Client: My target, a HEPN domain-containing protein from Actinomycetota, has an arginine in a loop of its binding site, with my 64-residue minibinder modelled around it.

The target sequence is: MYRLMVRTTNRKYVDRSDSRNLLKKALEARDTMHSELEKGNFNSAASNAVKCAINACNALTVAVSGEISSGKKHEDAAFLLAERVRGKDVKEAENIFRRIVGKKTDIDYGVKLARRGDAESLVRFADEFLGWVESRMPPEYR

The starting binder is: SKEEKIEEILEEFLEEVIKILEFIIEFLSRPGGKNPKKRKEFLAFQRGEFKIVFDDFIEDLLAV

Structure prediction before any mutation:
Amino acid sequence: MYRLMVRTTNRKYVDRSDSRNLLKKALEARDTMHSELEKGNFNSAASNAVKCAINACNALTVAVSGEISSGKKHEDAAFLLAERVRGKDVKEAENIFRRIVGKKTDIDYGVKLARRGDAESLVRFADEFLGWVESRMPPEYR
Amino acid sequence: SKEEKIEEILEEFLEEVIKILEFIIEFLSRPGGKNPKKRKEFLAFQRGEFKIVFDDFIEDLLAV
Repeated sequence: MYRLMVRTTNRKYVDRSDSRNLLKKALEARDTMHSELEKGNFNSAASNAVKCAINACNALTVAVSGEISSGKKHEDAAFLLAERVRGKDVKEAENIFRRIVGKKTDIDYGVKLARRGDAESLVRFADEFLGWVESRMPPEYR
Repeated sequence: SKEEKIEEILEEFLEEVIKILEFIIEFLSRPGGKNPKKRKEFLAFQRGEFKIVFDDFIEDLLAV
């Protein structure tokens, strides 16, 4: 019933206004992921979809709480997001984010090339996730 | 049973409200929480978060 709040050491404080820079990076990656997908550069499109999601997630957590994950794993960013943002839609957004960033290792270090379907899925999920982030962004940091 | 559903819905609501309150307490103890403008913006956001949680709670009760 009552739960003790547990604060991990995998986060750091930053100025909430830094959210604007992170959102700008997410939006640039969004434009690039679409451009690369149209060119048939599926590895680059996939990489930019992941970058879009990571910067979008960080933009939101910085905007709402002045916190950014400092751990080596993007699962820490997902945990921080779910901790600080309320509502039933947060679980779906967190699941989309985890699905996108779960592909990062294969994209960055795998020997196989991303196929069109792989890139298209990641771009769609990144667009959906960024759209949700923008909908929850405090208006002063849009 | 309906009673069990209502208890689960209430417990979920209270858990979410506690998260909001704990976050407010934490933020107000930070240097940024001492700044009147930053505090006002933060509390306005938390008010919106509570409205989302409360509306979800009411919708769940209506669906029982």

Consultant: That is target R86, which both binder helices touch. Every structure and binding effect here is a computed estimate, not a measurement.

Client: Should I prioritize a variant with F27Y, E49Q and F54L?

Consultant: Yes, predicted binding rises, making it the running best. On the binder's second helix, Q49 trades a salt bridge with target R136 for a hydrogen bond, and now bonds to the backbone of target R84 as well as R86. An amide can both donate and accept hydrogen bonds, which may suit this spot. First-helix Y27 still only grazes target R16, and second-helix L54 makes no lasting contact. No single change can take the credit.

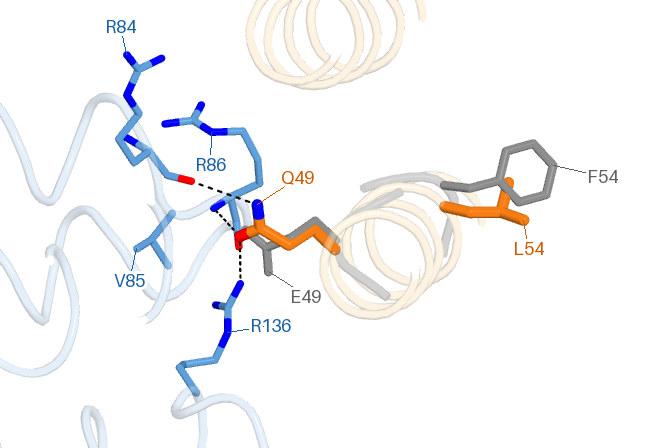
E49Q and F54L near target R84, R86 and R136, with old side chains gray, new ones orange and target residues blue. Here and below, any dashes link polar atoms that lie close in one sampled model; the text follows the consensus of the predictions, so the two can differ.

Client: Is E26D likely to strengthen binding further?

Consultant: No, it is predicted to be neutral, so E26 stays. Either acid on the first helix forms a salt bridge with target R84 while sitting near the like-charged target E67.

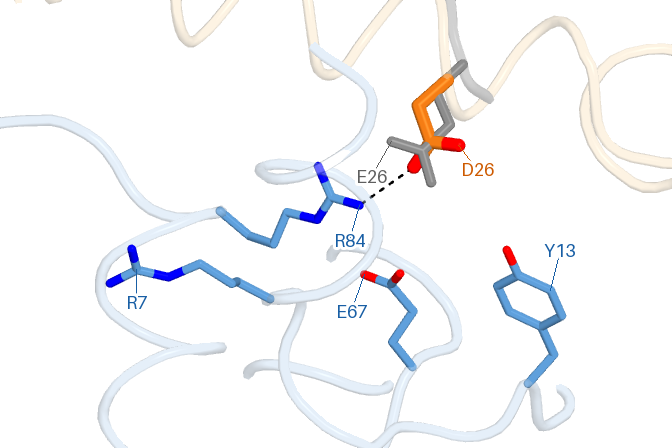
E26D beside target R7, Y13, E67 and R84.

Client: Up, down or flat: how does F23Y affect binding?

Consultant: Down, in the prediction. First-helix F23 rests against target V64, S65 and R84. Tyrosine leaves V64 and S65 and hydrogen-bonds to target R86 and the E83 and R84 backbone. Those bonds apparently do not repay the lost fit.

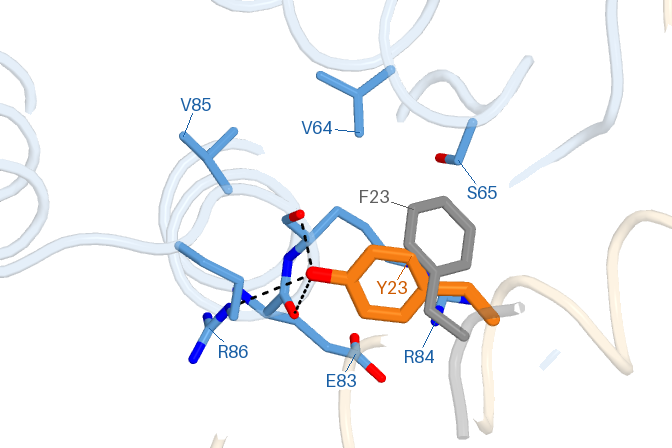
F23Y among target V64, S65, E83, R84 and R86.

Client: With E16Y, E22I and F42M, would binding suffer?

Consultant: Yes, it is predicted to suffer. On the first helix, Y16 gives up the salt bridge to target R86, and I22 loses a faint contact. Second-helix M42 settles against target R16 and S65, but binder K19 and I20 come away from R86. Loosening around that arginine is a plausible cause, though the changes cannot be separated.

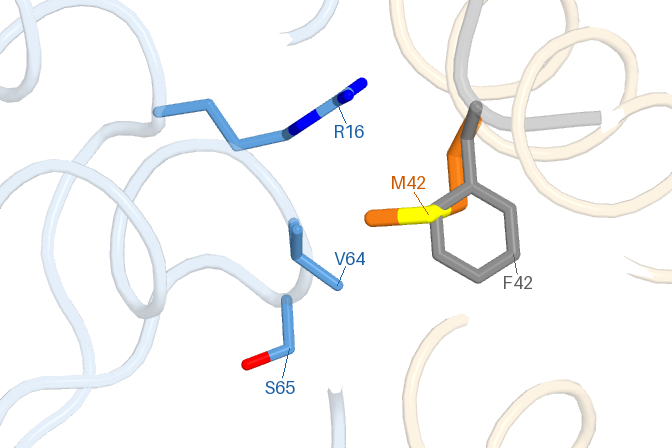
F42M near target R16, V64 and S65.

Client: Would R30H make a stronger or weaker binder?

Consultant: Weaker, by prediction. From the loop between the binder's helices, R30 lies against target Y13, forms a salt bridge with target E67 and hydrogen-bonds to the target S65 backbone. Histidine keeps only Y13, probably because it is shorter and mostly uncharged.

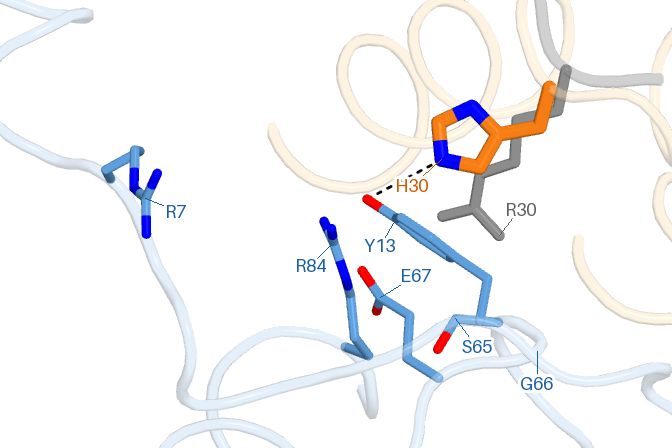
R30H beside target Y13, S65 and E67.

Client: What happens when the binder carries E22Q, R30L and I52S?

Consultant: Predicted binding deteriorates sharply, and the binder cannot be placed reliably, so there are no new contacts to read. First-helix E22 and second-helix I52 only brush the target in the running best. Losing R30's charge and hydrogen bond is the natural suspect, but that is an inference.

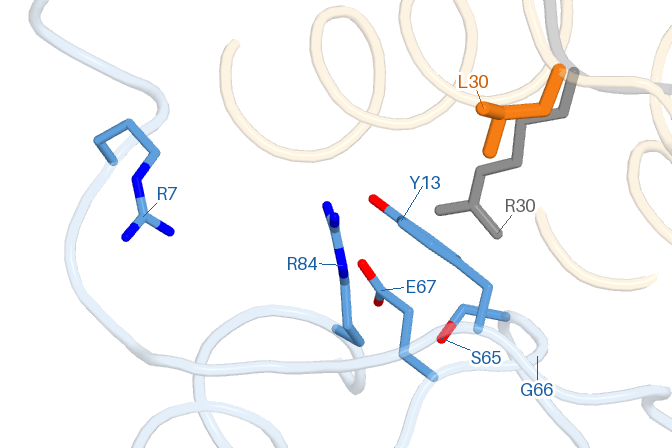
The R30L position, with target Y13, S65 and E67.

Client: Should I prioritize D56N?

Consultant: No, predicted binding falls. Both side chains, on the second helix, touch target K88 and hydrogen-bond to its backbone, so those contacts do not explain it. Removing a negative charge near that lysine might, and binder F23 also loses target V64.

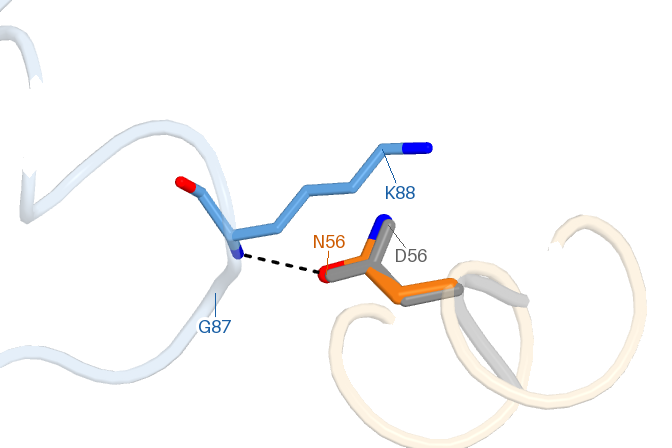
D56N beside target G87 and K88.

Client: Is F45Y likely to strengthen binding?

Consultant: Yes, the prediction improves, and this becomes the running best. The second-helix ring stays against target V64 and P138, while the added hydroxyl can reach the target R136 backbone. It seems to gain a hydrogen bond without sacrificing nonpolar contact. Binder E59 also picks up a salt bridge with target K88.

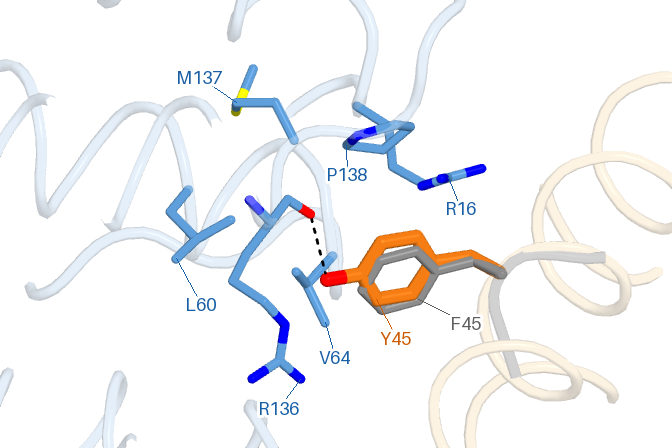
F45Y among target V64, R136 and P138.

Client: Up, down or flat for E41D?

Consultant: Flat, as computed, so E41 stays. Shortening this second-helix acid still leaves a negative charge near target E140. The bridge from binder E59 to target K88 disappears without evident cost.

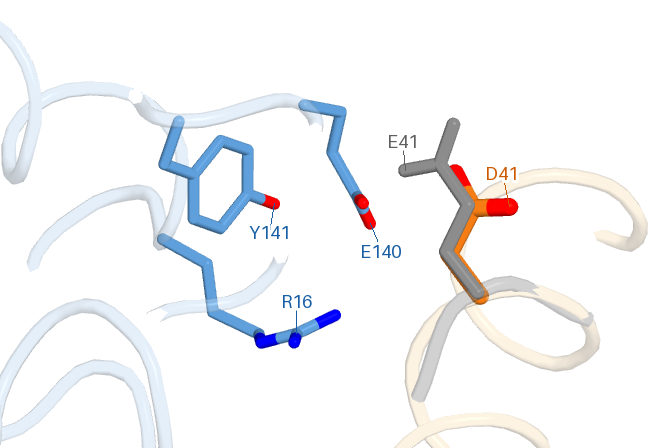
E41D near target R16, E140 and Y141.

Client: Would binding suffer with E59G?

Consultant: No, it is predicted to hold steady, and the running best stands. Glycine, late in the second helix, removes that same bridge. Binder D56 and D60 already attend to target K88, perhaps making E59 redundant.

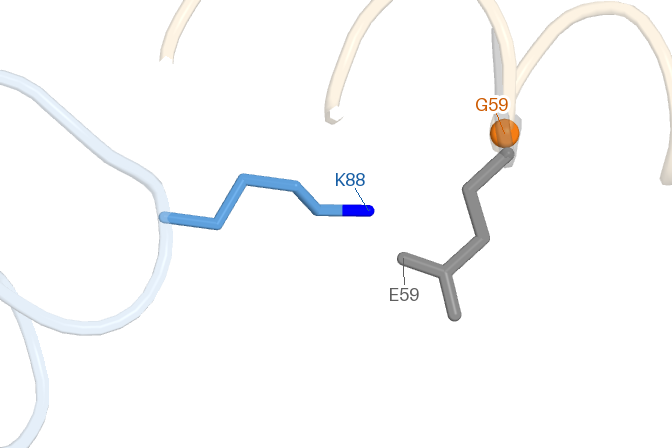
E59G near target K88.

Client: Stronger or weaker with E26V, V53D and D60A?

Consultant: Much weaker, in the prediction. First-helix V26 touches target Y13 but loses the salt bridge to target R84. On the second helix, A60 loses the bridge to target K88, and D53 touches target R86 without forming one. Binder E16 and K19 also lose close contact with R86. The lost charge pairs may matter, but no change is isolated.

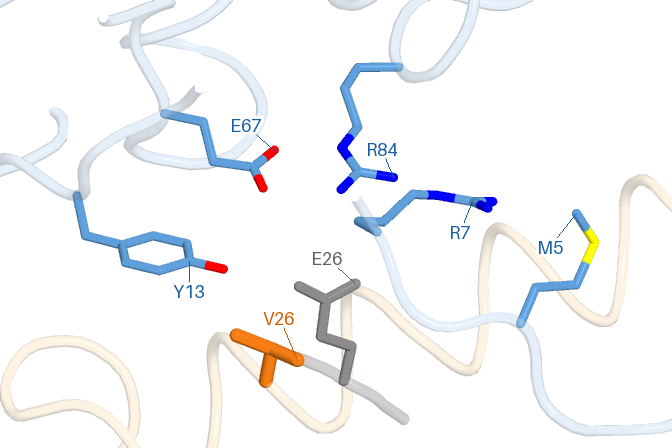
E26V among target Y13, E67 and R84.

Client: What happens with K19R, E41S and E59A?

Consultant: Predicted binding stays level, so none is kept. First-helix R19, like the lysine, lies against target R86 despite their shared charge. On the second helix, S41 replaces a likely repulsion from target E140 with hydrogen bonds to it and target R16, while A59 drops the bridge to target K88. The effects may be small or may cancel.

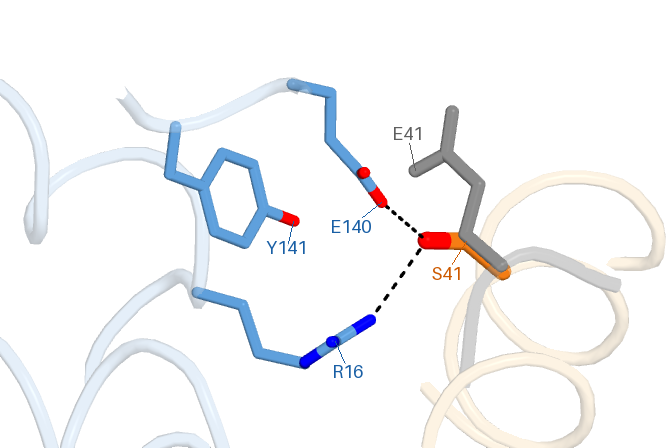
E41S near target R16, E140 and Y141.

Client: Should I prioritize D56T?

Consultant: No, predicted binding falls. Threonine still touches target K88 but loses the backbone hydrogen bond. Asparagine kept that bond and also fared worse, so the missing negative charge is the likelier common cause.

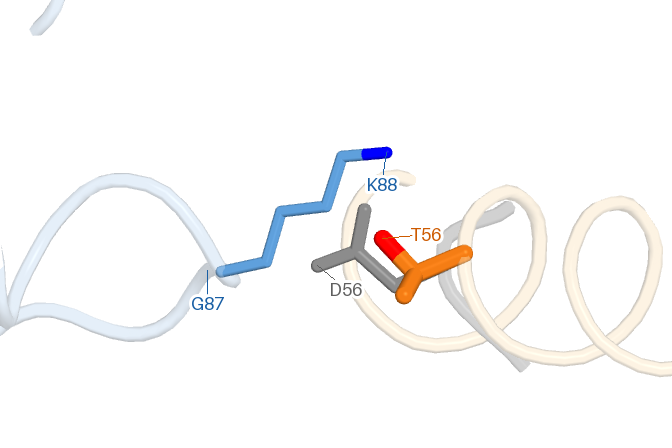
D56T beside target G87 and K88.

Client: Is F23L likely to strengthen binding?

Consultant: Yes, predicted binding improves, giving a new running best. Leucine keeps target S65 and R84 but releases V64, whose backbone now hydrogen-bonds to binder Q46. Tyrosine lost V64 too, so that contact alone cannot explain the outcomes. A smaller nonpolar side chain may simply let the binder seat better.

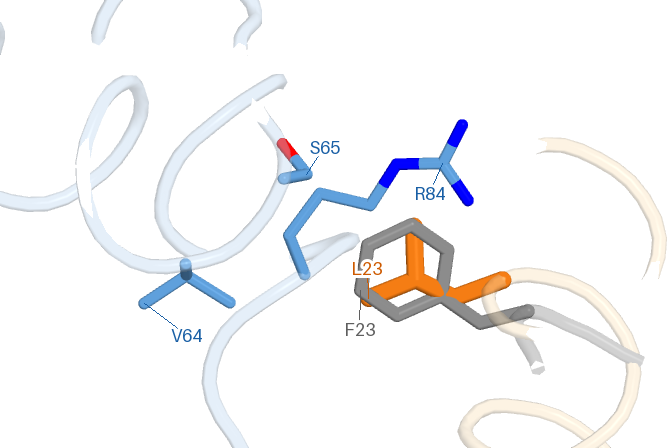
F23L beside target V64, S65 and R84.

Client: Up, down or flat for E22S?

Consultant: Flat, by prediction, so E22 stays. This first-helix glutamate only skims target M5, and serine makes no lasting contact, so little seems to be at stake.

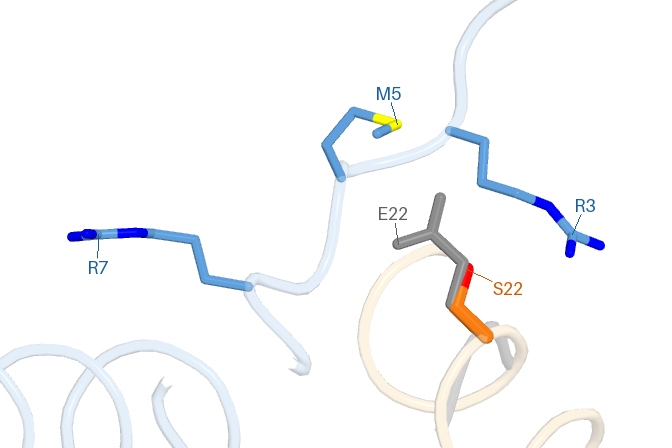
E22S near target R3, M5 and R7.

Client: With I18V, L23D and D60E, would binding suffer?

Consultant: Yes, predicted binding drops steeply. First-helix position 18 is away from the target either way. D23 gains a salt bridge with target R84 but loses leucine's close fit against R84 and S65, and binder Q46 loses its backbone bond. The longer E60 no longer bridges to target K88. Putting a charge in a snug site could be costly, though the blame may be shared.

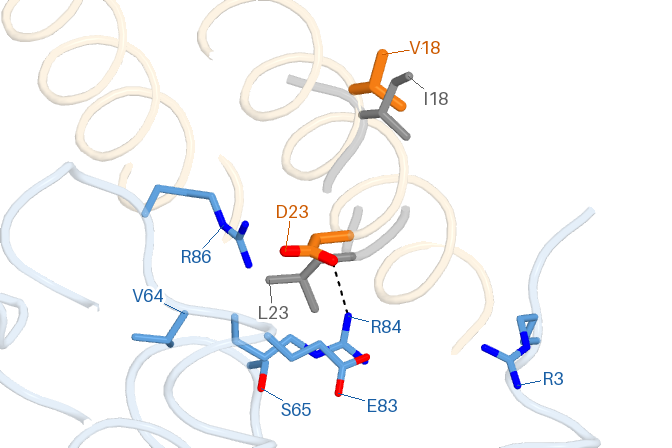
L23D and I18V, with target V64, S65, R84 and R86.

Client: Which design is best overall?

Consultant: The one carrying F23L, F27Y, F45Y, E49Q and F54L. It is predicted to bind far better than the start, with a confidently modelled interface.

Its sequence is: SKEEKIEEILEEFLEEVIKILELIIEYLSRPGGKNPKKRKEFLAYQRGQFKIVLDDFIEDLLAV

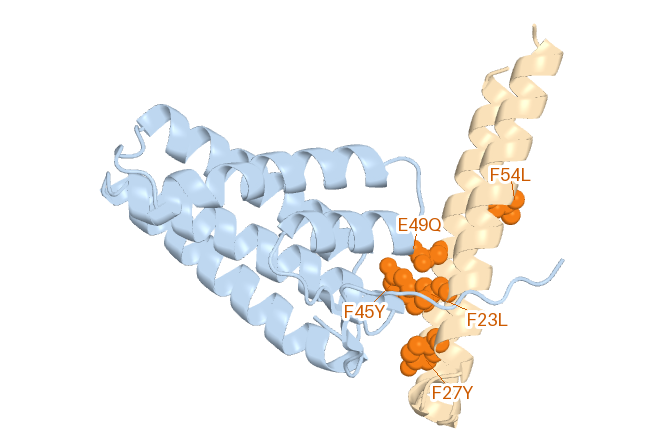
The final complex, with the target pale blue, the binder pale orange and side chains that differ from the start as orange spheres.

Client: So what does this target want from a binder?

Consultant: The predictions favor a compact nonpolar side chain at binder 23, against target S65 and R84, and tyrosine at 45, covering target V64 and P138 while bonding to the R136 backbone. They favor arginine at 30 for target E67 and S65, and aspartate at 56 beside target K88.

With less certainty, since these were altered only in groups, they favor glutamine at 49 for the target backbone, glutamate at 16 and valine at 53 against target R86, and aspartate at 60 for K88. Either acid serves at 26, facing target R84. Binder positions 22, 41 and 59 look tolerant.

They argue against tyrosine and probably aspartate at 23, replacing R30, and neutralizing D56. A new hydrogen bond or salt bridge seems to be no bargain when it costs a close fit.